# A helical minibinder against bacterial glycine cleavage system protein H

The surface that this binder covers on bacterial glycine cleavage system protein H has two main parts: a largely hydrophobic helical patch, and a neighbouring strand that offers backbone and polar side chains. A loop near the target's N terminus borders the site. All structures and outcomes here are computed, with changes in binding judged from predicted complexes rather than by experiment.

Target sequence: MALEYQHLEFTEAFWWSRPQGRHLRLGITRVAAEALTYVTRVELLEVGTVFRRAQPVGTIESQKAVSDLFAPLSGRVVEHNPALRDRPFLVNSDPEGEGWLLLVERLDANHGPEEVG

Starting binder, 72 residues: MSEEERRRRKRVNRIGGNIYLQLFFIYERSREEGYSREEIIARIREAYLDLRREDPEAADFGYELILEWAAR

Modelled complex:
Amino acid sequence: MALEYQHLEFTEAFWWSRPQGRHLRLGITRVAAEALTYVTRVELLEVGTVFRRAQPVGTIESQKAVSDLFAPLSGRVVEHNPALRDRPFLVNSDPEGEGWLLLVERLDANHGPEEVG
Amino acid sequence: MSEEERRRRKRVNRIGGNIYLQLFFIYERSREEGYSREEIIARIREAYLDLRREDPEAADFGYELILEWAAR
């Protein structure tokens, strides 16, 4: 009951994705960025790493807490946003633009929501 | 403190940070749906108590964070 957001809305509320050629650009939503407050560090899986849906792909550290970034889909890390090394606050100020996190290659193009779920 | 205890605390803070985000999304969703502040606090507390059954230390950490945030 209190966890009705756990599997679907957490993913949709937390992540945005944008196609870029054969890849997907990923970042966190403005709402998620507000929840994290003042971001001081972003750490991400190394480029080339294969990851599965729901696996941690990184962490976001703020003044108050560290939170995991759980993958919204299965894929391979293609690129990090290089700006976040020096300017992690972009995650807060422009989360859906310059504050993007990862470029990924999706490994399962048919991995949509299950019919029963 | 020992290296093992440092790793354990980092793990608890991480799980607790994740719980905080779940509670925050409940807060934001409830606010957008027009629930009163009292109703929102009750919904957050109910979710916190459910999460506490599985991981008391992490749930307490996340609950303190959402309360601190909400007090602003």
């Amino acid at each position: 009951m209190a966890l009705e957001y756990q599997h679907l809305e957490f993913t949709e509320a937390f992540w945005w994705s944008r196609p870029q050629g054969r890849h997907l650009r990923l970042g966190i939503t403005r709402v998620a960025a507000e929840a994290l407050t003042y971001v001081t560090r972003v750490e991400l899986l190394e480029v080339g790493t294969v990851f599965r849906r729901a696996q941690p792909v990184g962490t976001i550290e703020s003044q108050k807490a560290v939170s995991d970034l759980f993958a919204p889909l299965s894929g391979r890390v293609v690129e990090h946003n290089p700006a976040l090394r020096d300017r992690p606050f972009l995650v807060n100020s422009d989360p859906e633009g310059e504050g993007w996190l990862l470029l990924v290659e999706r490994l399962d193009a048919n991995h949509g929501p299950e019919e029963v779920g | 403190m020992s290296e093992e205890e440092r790793r354990r605390r980092k793990r608890v803070n991480r799980i607790g940070g994740n719980i905080y985000l779940q509670l925050f999304f409940i807060y934001e969703r409830s606010r957008e749906e027009g629930y009163s502040r009292e109703e929102i606090i009750a919904r957050i507390r109910e979710a916190y108590l459910d999460l506490r059954r599985e991981d008391p230390e992490a749930a307490d950490f996340g609950y303190e964070l959402i309360l601190e945030w909400a007090a602003r």

Each variant is made from, and compared with, the best design so far, called the parent sequence.

## The contact with target A35

The first variant combines Y20→V in binder helix 1 with F61→V in helix 3, and its predicted binding is far weaker. In the parent sequence, Y20 rests on target A35 and hydrogen-bonds to its backbone, while F61 only grazes target K64 and A65. The variant cannot be placed reliably on the target. Valine lacks tyrosine's reach and hydroxyl, a plausible cause, but removing the F61 ring may also matter.

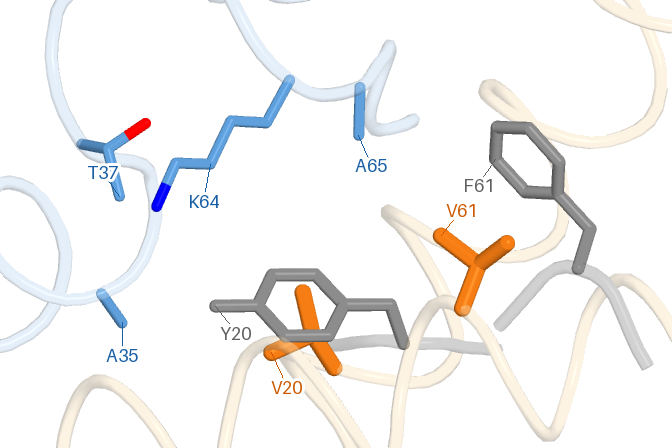
Y20→V and F61→V near target A35, K64 and A65, with old side chains gray, new ones orange and target residues blue. Dashes in these pictures mark polar contacts in a single prediction; the description keeps to bonds found in a majority of the models.

## The target's N-terminal loop

I26→Y, in helix 1, ranks higher and enters the parent sequence. The isoleucine lies against target Y5, whereas the tyrosine finds no consistent partner, and binder L21 loses its contact with target F14. These contacts do not explain the gain.

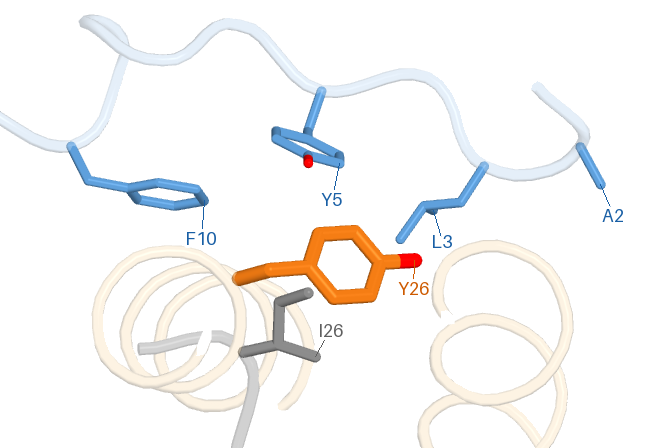
I26→Y beside target L3, Y5 and F10.

L51→F, in helix 2, leaves the ranking about the same and is not kept. The leucine has no lasting contact with the target. The new ring reaches target Y5, but binder R14 stops packing against target D68, so the two changes may offset each other.

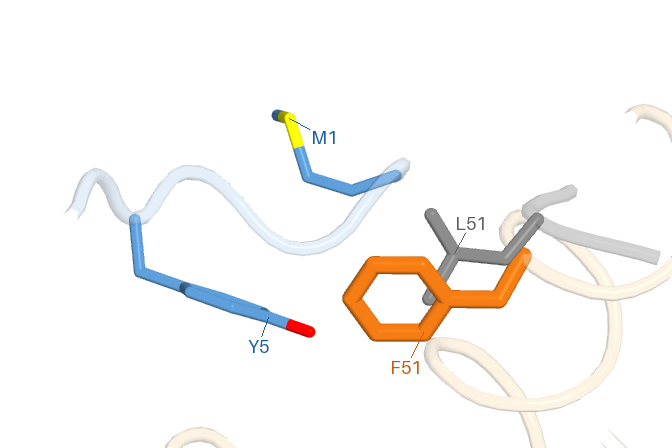
L51→F with target M1 and Y5.

## The strand around target D68

The predicted effect of R14→Y, in helix 1, is strongly negative. Both side chains lie against target V66 and D68, but arginine's salt bridge to D68 becomes a hydrogen bond from a neutral ring. Binder N18 gains a contact with target S67, which does not compensate. The acidic D68 seems to need a positive partner.

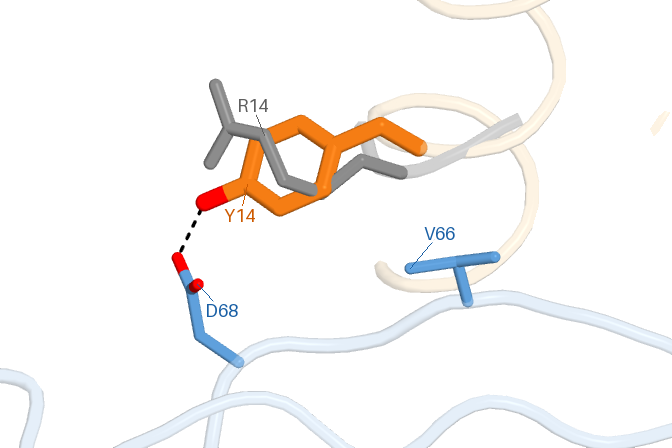
R14→Y with target V66 and D68.

A variant with N18→D in helix 1 and I44→M in helix 2 ranks far lower. N18 hydrogen-bonds to both the backbone and side chain of target D68 and touches target F70, while I44 has no regular target contact. No dependable complex emerges for the variant. Aspartate would remove a hydrogen-bond donor and set a negative charge beside D68, making it the likelier cause, though the methionine is not tested separately.

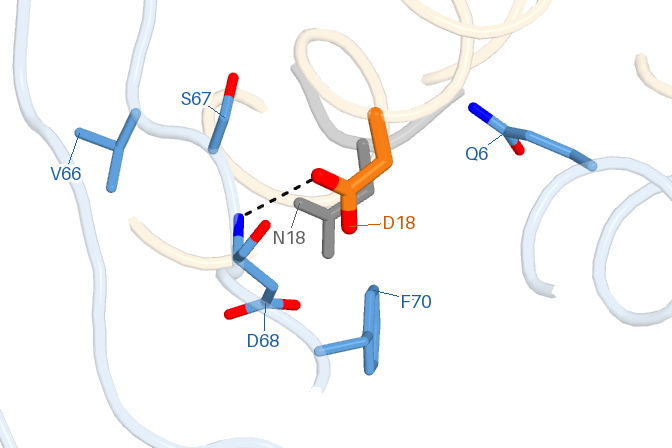
N18→D near target S67, D68 and F70.

With N13→Q, in helix 1, predicted binding is weaker. Asparagine sits against target A65 and hydrogen-bonds to the backbone of target V66, whereas glutamine only brushes these residues. The amide chemistry is the same, so the extra methylene probably carries it out of position.

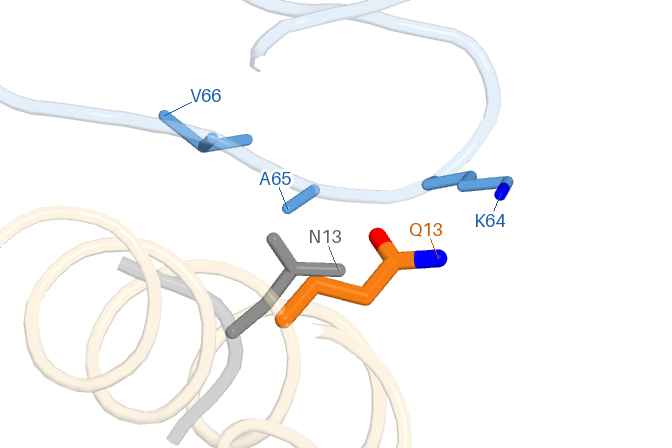
N13→Q alongside target K64, A65 and V66.

## The helical patch

Pairing L21→Y in helix 1 with R43→I in helix 2 has a large negative predicted effect. L21 nestles against target L36 and S67, and R43 has no persistent target partner in this parent sequence. The variant's placement is too uncertain to yield contacts. A bulky, polar-tipped ring may not fit where leucine does, but the effects of the two replacements cannot be separated.

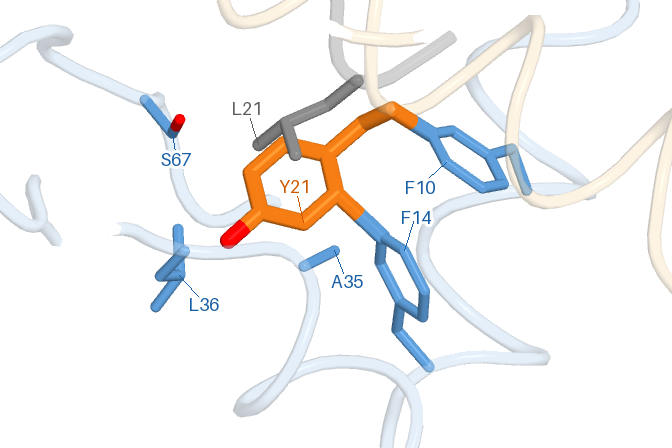
L21→Y among target F10, F14, A35, L36 and S67.

Y20→W, also in helix 1, ranks much lower. Tryptophan preserves both the packing and the backbone hydrogen bond at target A35, but lacks tyrosine's hydrogen bond to target K64. Binder N13 also loses its hold on target A65 and V66. Tyrosine may suit this position because it links the helical patch to K64, which neither tryptophan nor valine is seen to do.

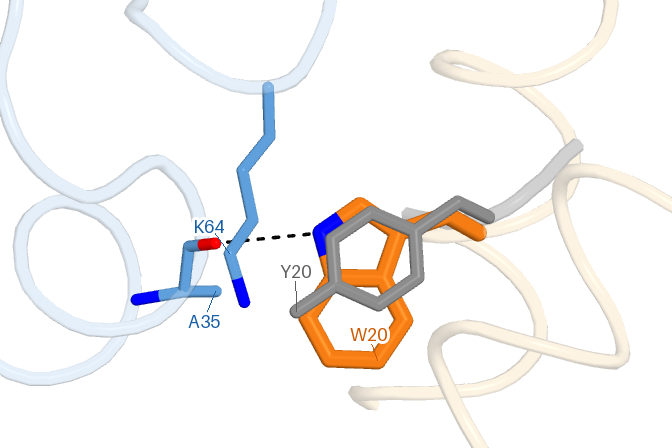
Y20→W with target A35 and K64.

## The charged residues of the site

Predicted binding is stronger with E28→R in helix 1 and W69→E in helix 3, and both are carried forward. Neither old residue engages the target steadily in the parent sequence, although in the starting design E28 lies near the like charge of target E34. Now R28 forms a salt bridge with E34, and E69 forms one with target K64.

Other contacts shift as well. Binder N18 gains a hydrogen bond to target S67, and binder I19 and Y20 settle against target Y5 and K64, respectively. Binder N13 lets go of target A65 and V66, and binder F25 leaves target F10. Better charge matching is a reasonable explanation for the gain, but neither replacement can be credited alone.

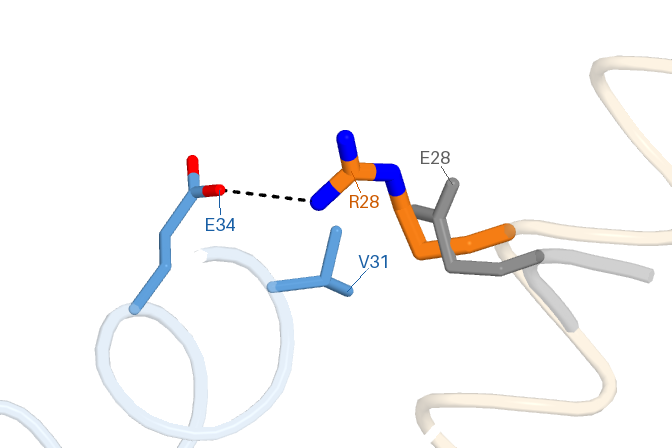
E28→R beside target V31 and E34.

L65→E, in helix 3, makes predicted binding far weaker. Leucine packs against target K64, and glutamate trades that contact for a salt bridge. Binder Y20 loses its hydrogen bond to K64, binder N18 its bond to target S67, and binder I19 its contact with target Y5. New packing of binder F25 on target F10 and binder F61 on target A65 does not make up for this. With E69 already paired to the lysine, a second acid may be worth less than nonpolar cover for the lysine's long carbon chain.

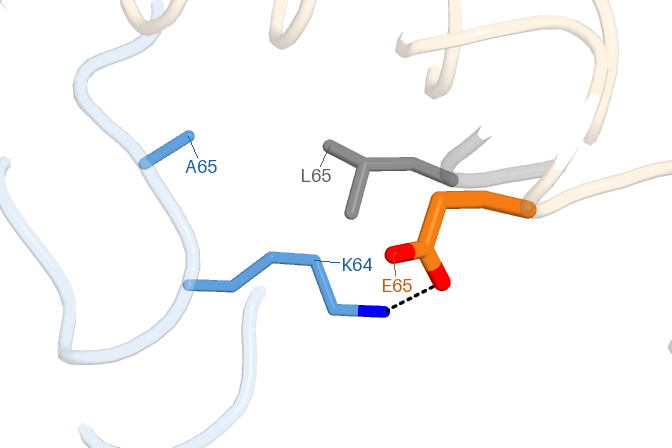
L65→E near target K64 and A65.

The variant carrying R14→K and L23→M, both in helix 1, ranks lower. Lysine keeps the salt bridge to target D68 but shifts its packing from target V66 to F70, and binder N18 loses its hydrogen bond to the D68 side chain. Position 23 only skims target L3 with either residue. Together with the R14→Y result, this suggests that arginine's shape matters as well as its charge, although M23 could contribute.

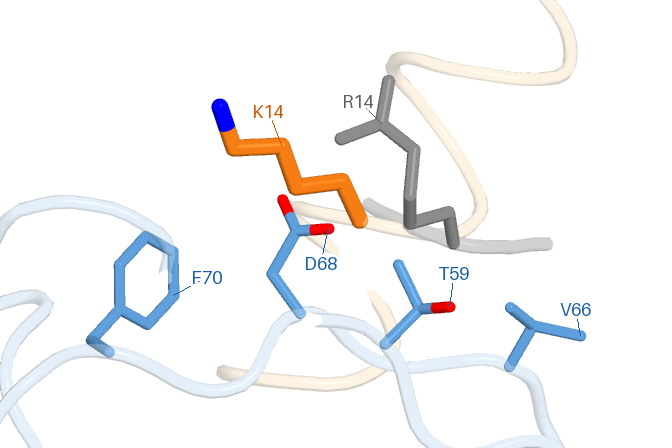
R14→K with target T59, V66, D68 and F70.

## The middle of binder helix 1

The predicted effect of Q22→H is roughly neutral, so Q22 stays. Glutamine touches target Y5 and F10, while histidine touches target L8 and F10. Keeping F10 and exchanging one neighbour for another appears to be an even trade.

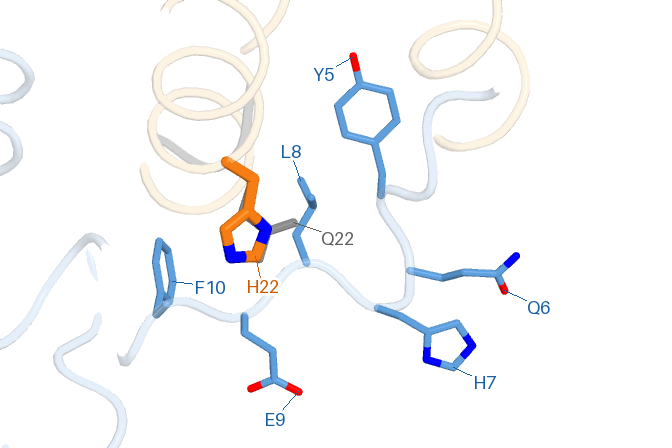
Q22→H beside target Y5, L8 and F10.

G17→S, together with R43→V in helix 2, gives weaker predicted binding. Glycine makes only glancing contact with target A65 and V66, whereas serine packs against both and hydrogen-bonds to the V66 backbone. At position 43, arginine's hydrogen bond to the backbone of target M1 disappears, and valine offers nothing in its place. The cost could come from that loss, from crowding at position 17, or from both.

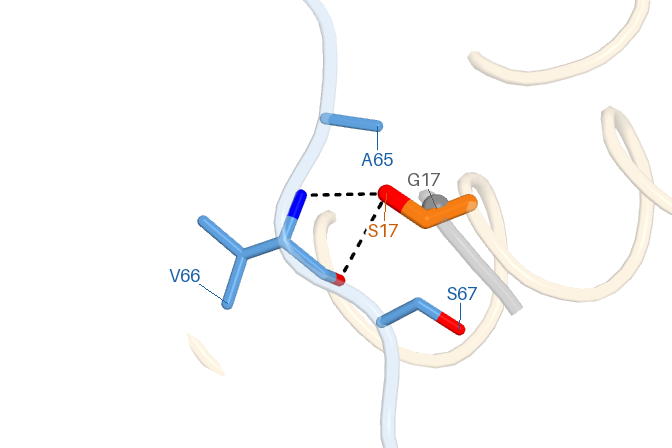
G17→S along target A65, V66 and S67.

G17→I, made alone, ranks lower. Isoleucine presses against target A65 and S67, and binder E54 and D55 gain contacts with target Y5. However, the adjacent binder N18 loses its hydrogen bonds to target S67 and to the backbone and side chain of D68. Glycine probably lets the helix approach the strand closely enough for those bonds, a reading that is compatible with the serine variant.

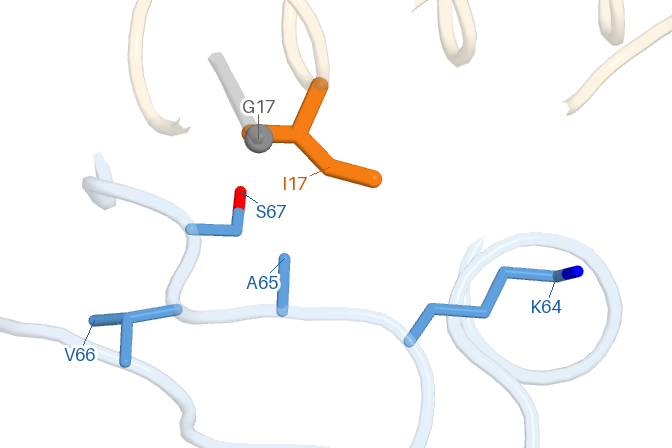
G17→I along target K64, A65, V66 and S67.

## Nonpolar contacts at the loop and the helical patch

L51→F, now made in a parent sequence containing R28 and E69, has a positive predicted effect and is kept. Here the helix 2 leucine rests on target Y5, and phenylalanine only just reaches it. Binder F25 regains target F10, while binder I19 and Y26 lose contact with target Y5 and M1, respectively. These contacts give no clear reason for the gain. The same replacement is neutral in the earlier background, so its value seems to depend on the surrounding sequence.

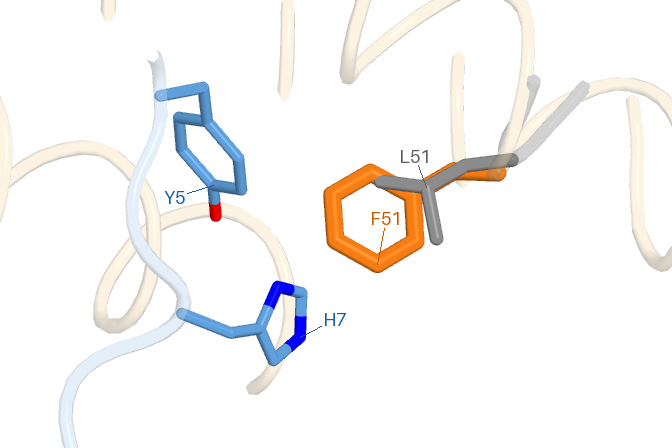
L51→F near target Y5 and H7, with the old binder laid onto the new pose.

L21→S, in helix 1, ranks far lower. Leucine sits against target A35 and L36, and with serine the prediction settles on no trustworthy arrangement. A small polar residue probably leaves this hydrophobic spot unfilled. Taken with the variant containing L21→Y, this points to a medium-sized nonpolar side chain.

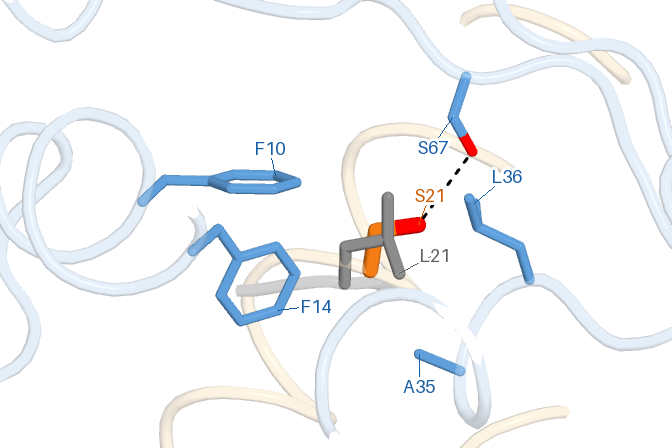
L21→S among target F10, F14, A35, L36 and S67.

## The interface as a whole

The best design carries I26→Y, E28→R, L51→F and W69→E, and ranks far higher than the start, with a confidently predicted interface.

Final binder: MSEEERRRRKRVNRIGGNIYLQLFFYYRRSREEGYSREEIIARIREAYLDFRREDPEAADFGYELILEEAAR

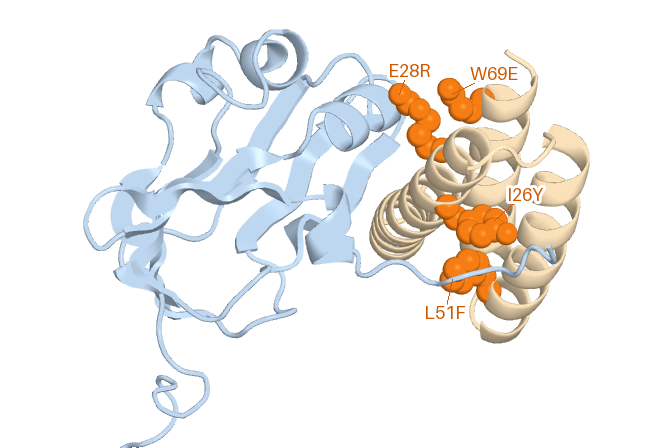
The final complex, with the target pale blue, the binder pale orange and the side chains that differ from the start as orange spheres.

The predictions favor a binder whose first helix spans the target's strand and helical patch. On the strand side, they favor arginine at 14 to pair with target D68, asparagine at 18 to hydrogen-bond with target S67 and D68, and glycine at 17, apparently to leave room. Asparagine also outranks glutamine at 13, although its contacts do not persist in the final design.

On the helical side, they favor tyrosine at 20, linking target A35 and K64, and leucine at 21 against target A35 and L36. Binder F24 and F25, never varied, cover more of this hydrophobic patch. At the edges, the best design pairs R28 with target E34 and E69 with target K64, keeps nonpolar L65 against that lysine, and lays Y26 on target L3 and Y5. Position 22 accepts glutamine or histidine, and F51 helps only in the later background.

The predictions argue against losing the positive charge at 14, adding bulk at 17, exchanging the tyrosine at 20, putting a small polar residue at 21, or placing an acid at 65 and probably at 18. An added contact or salt bridge is not expected to help much if it displaces the hydrogen bonds of binder N18 or Y20.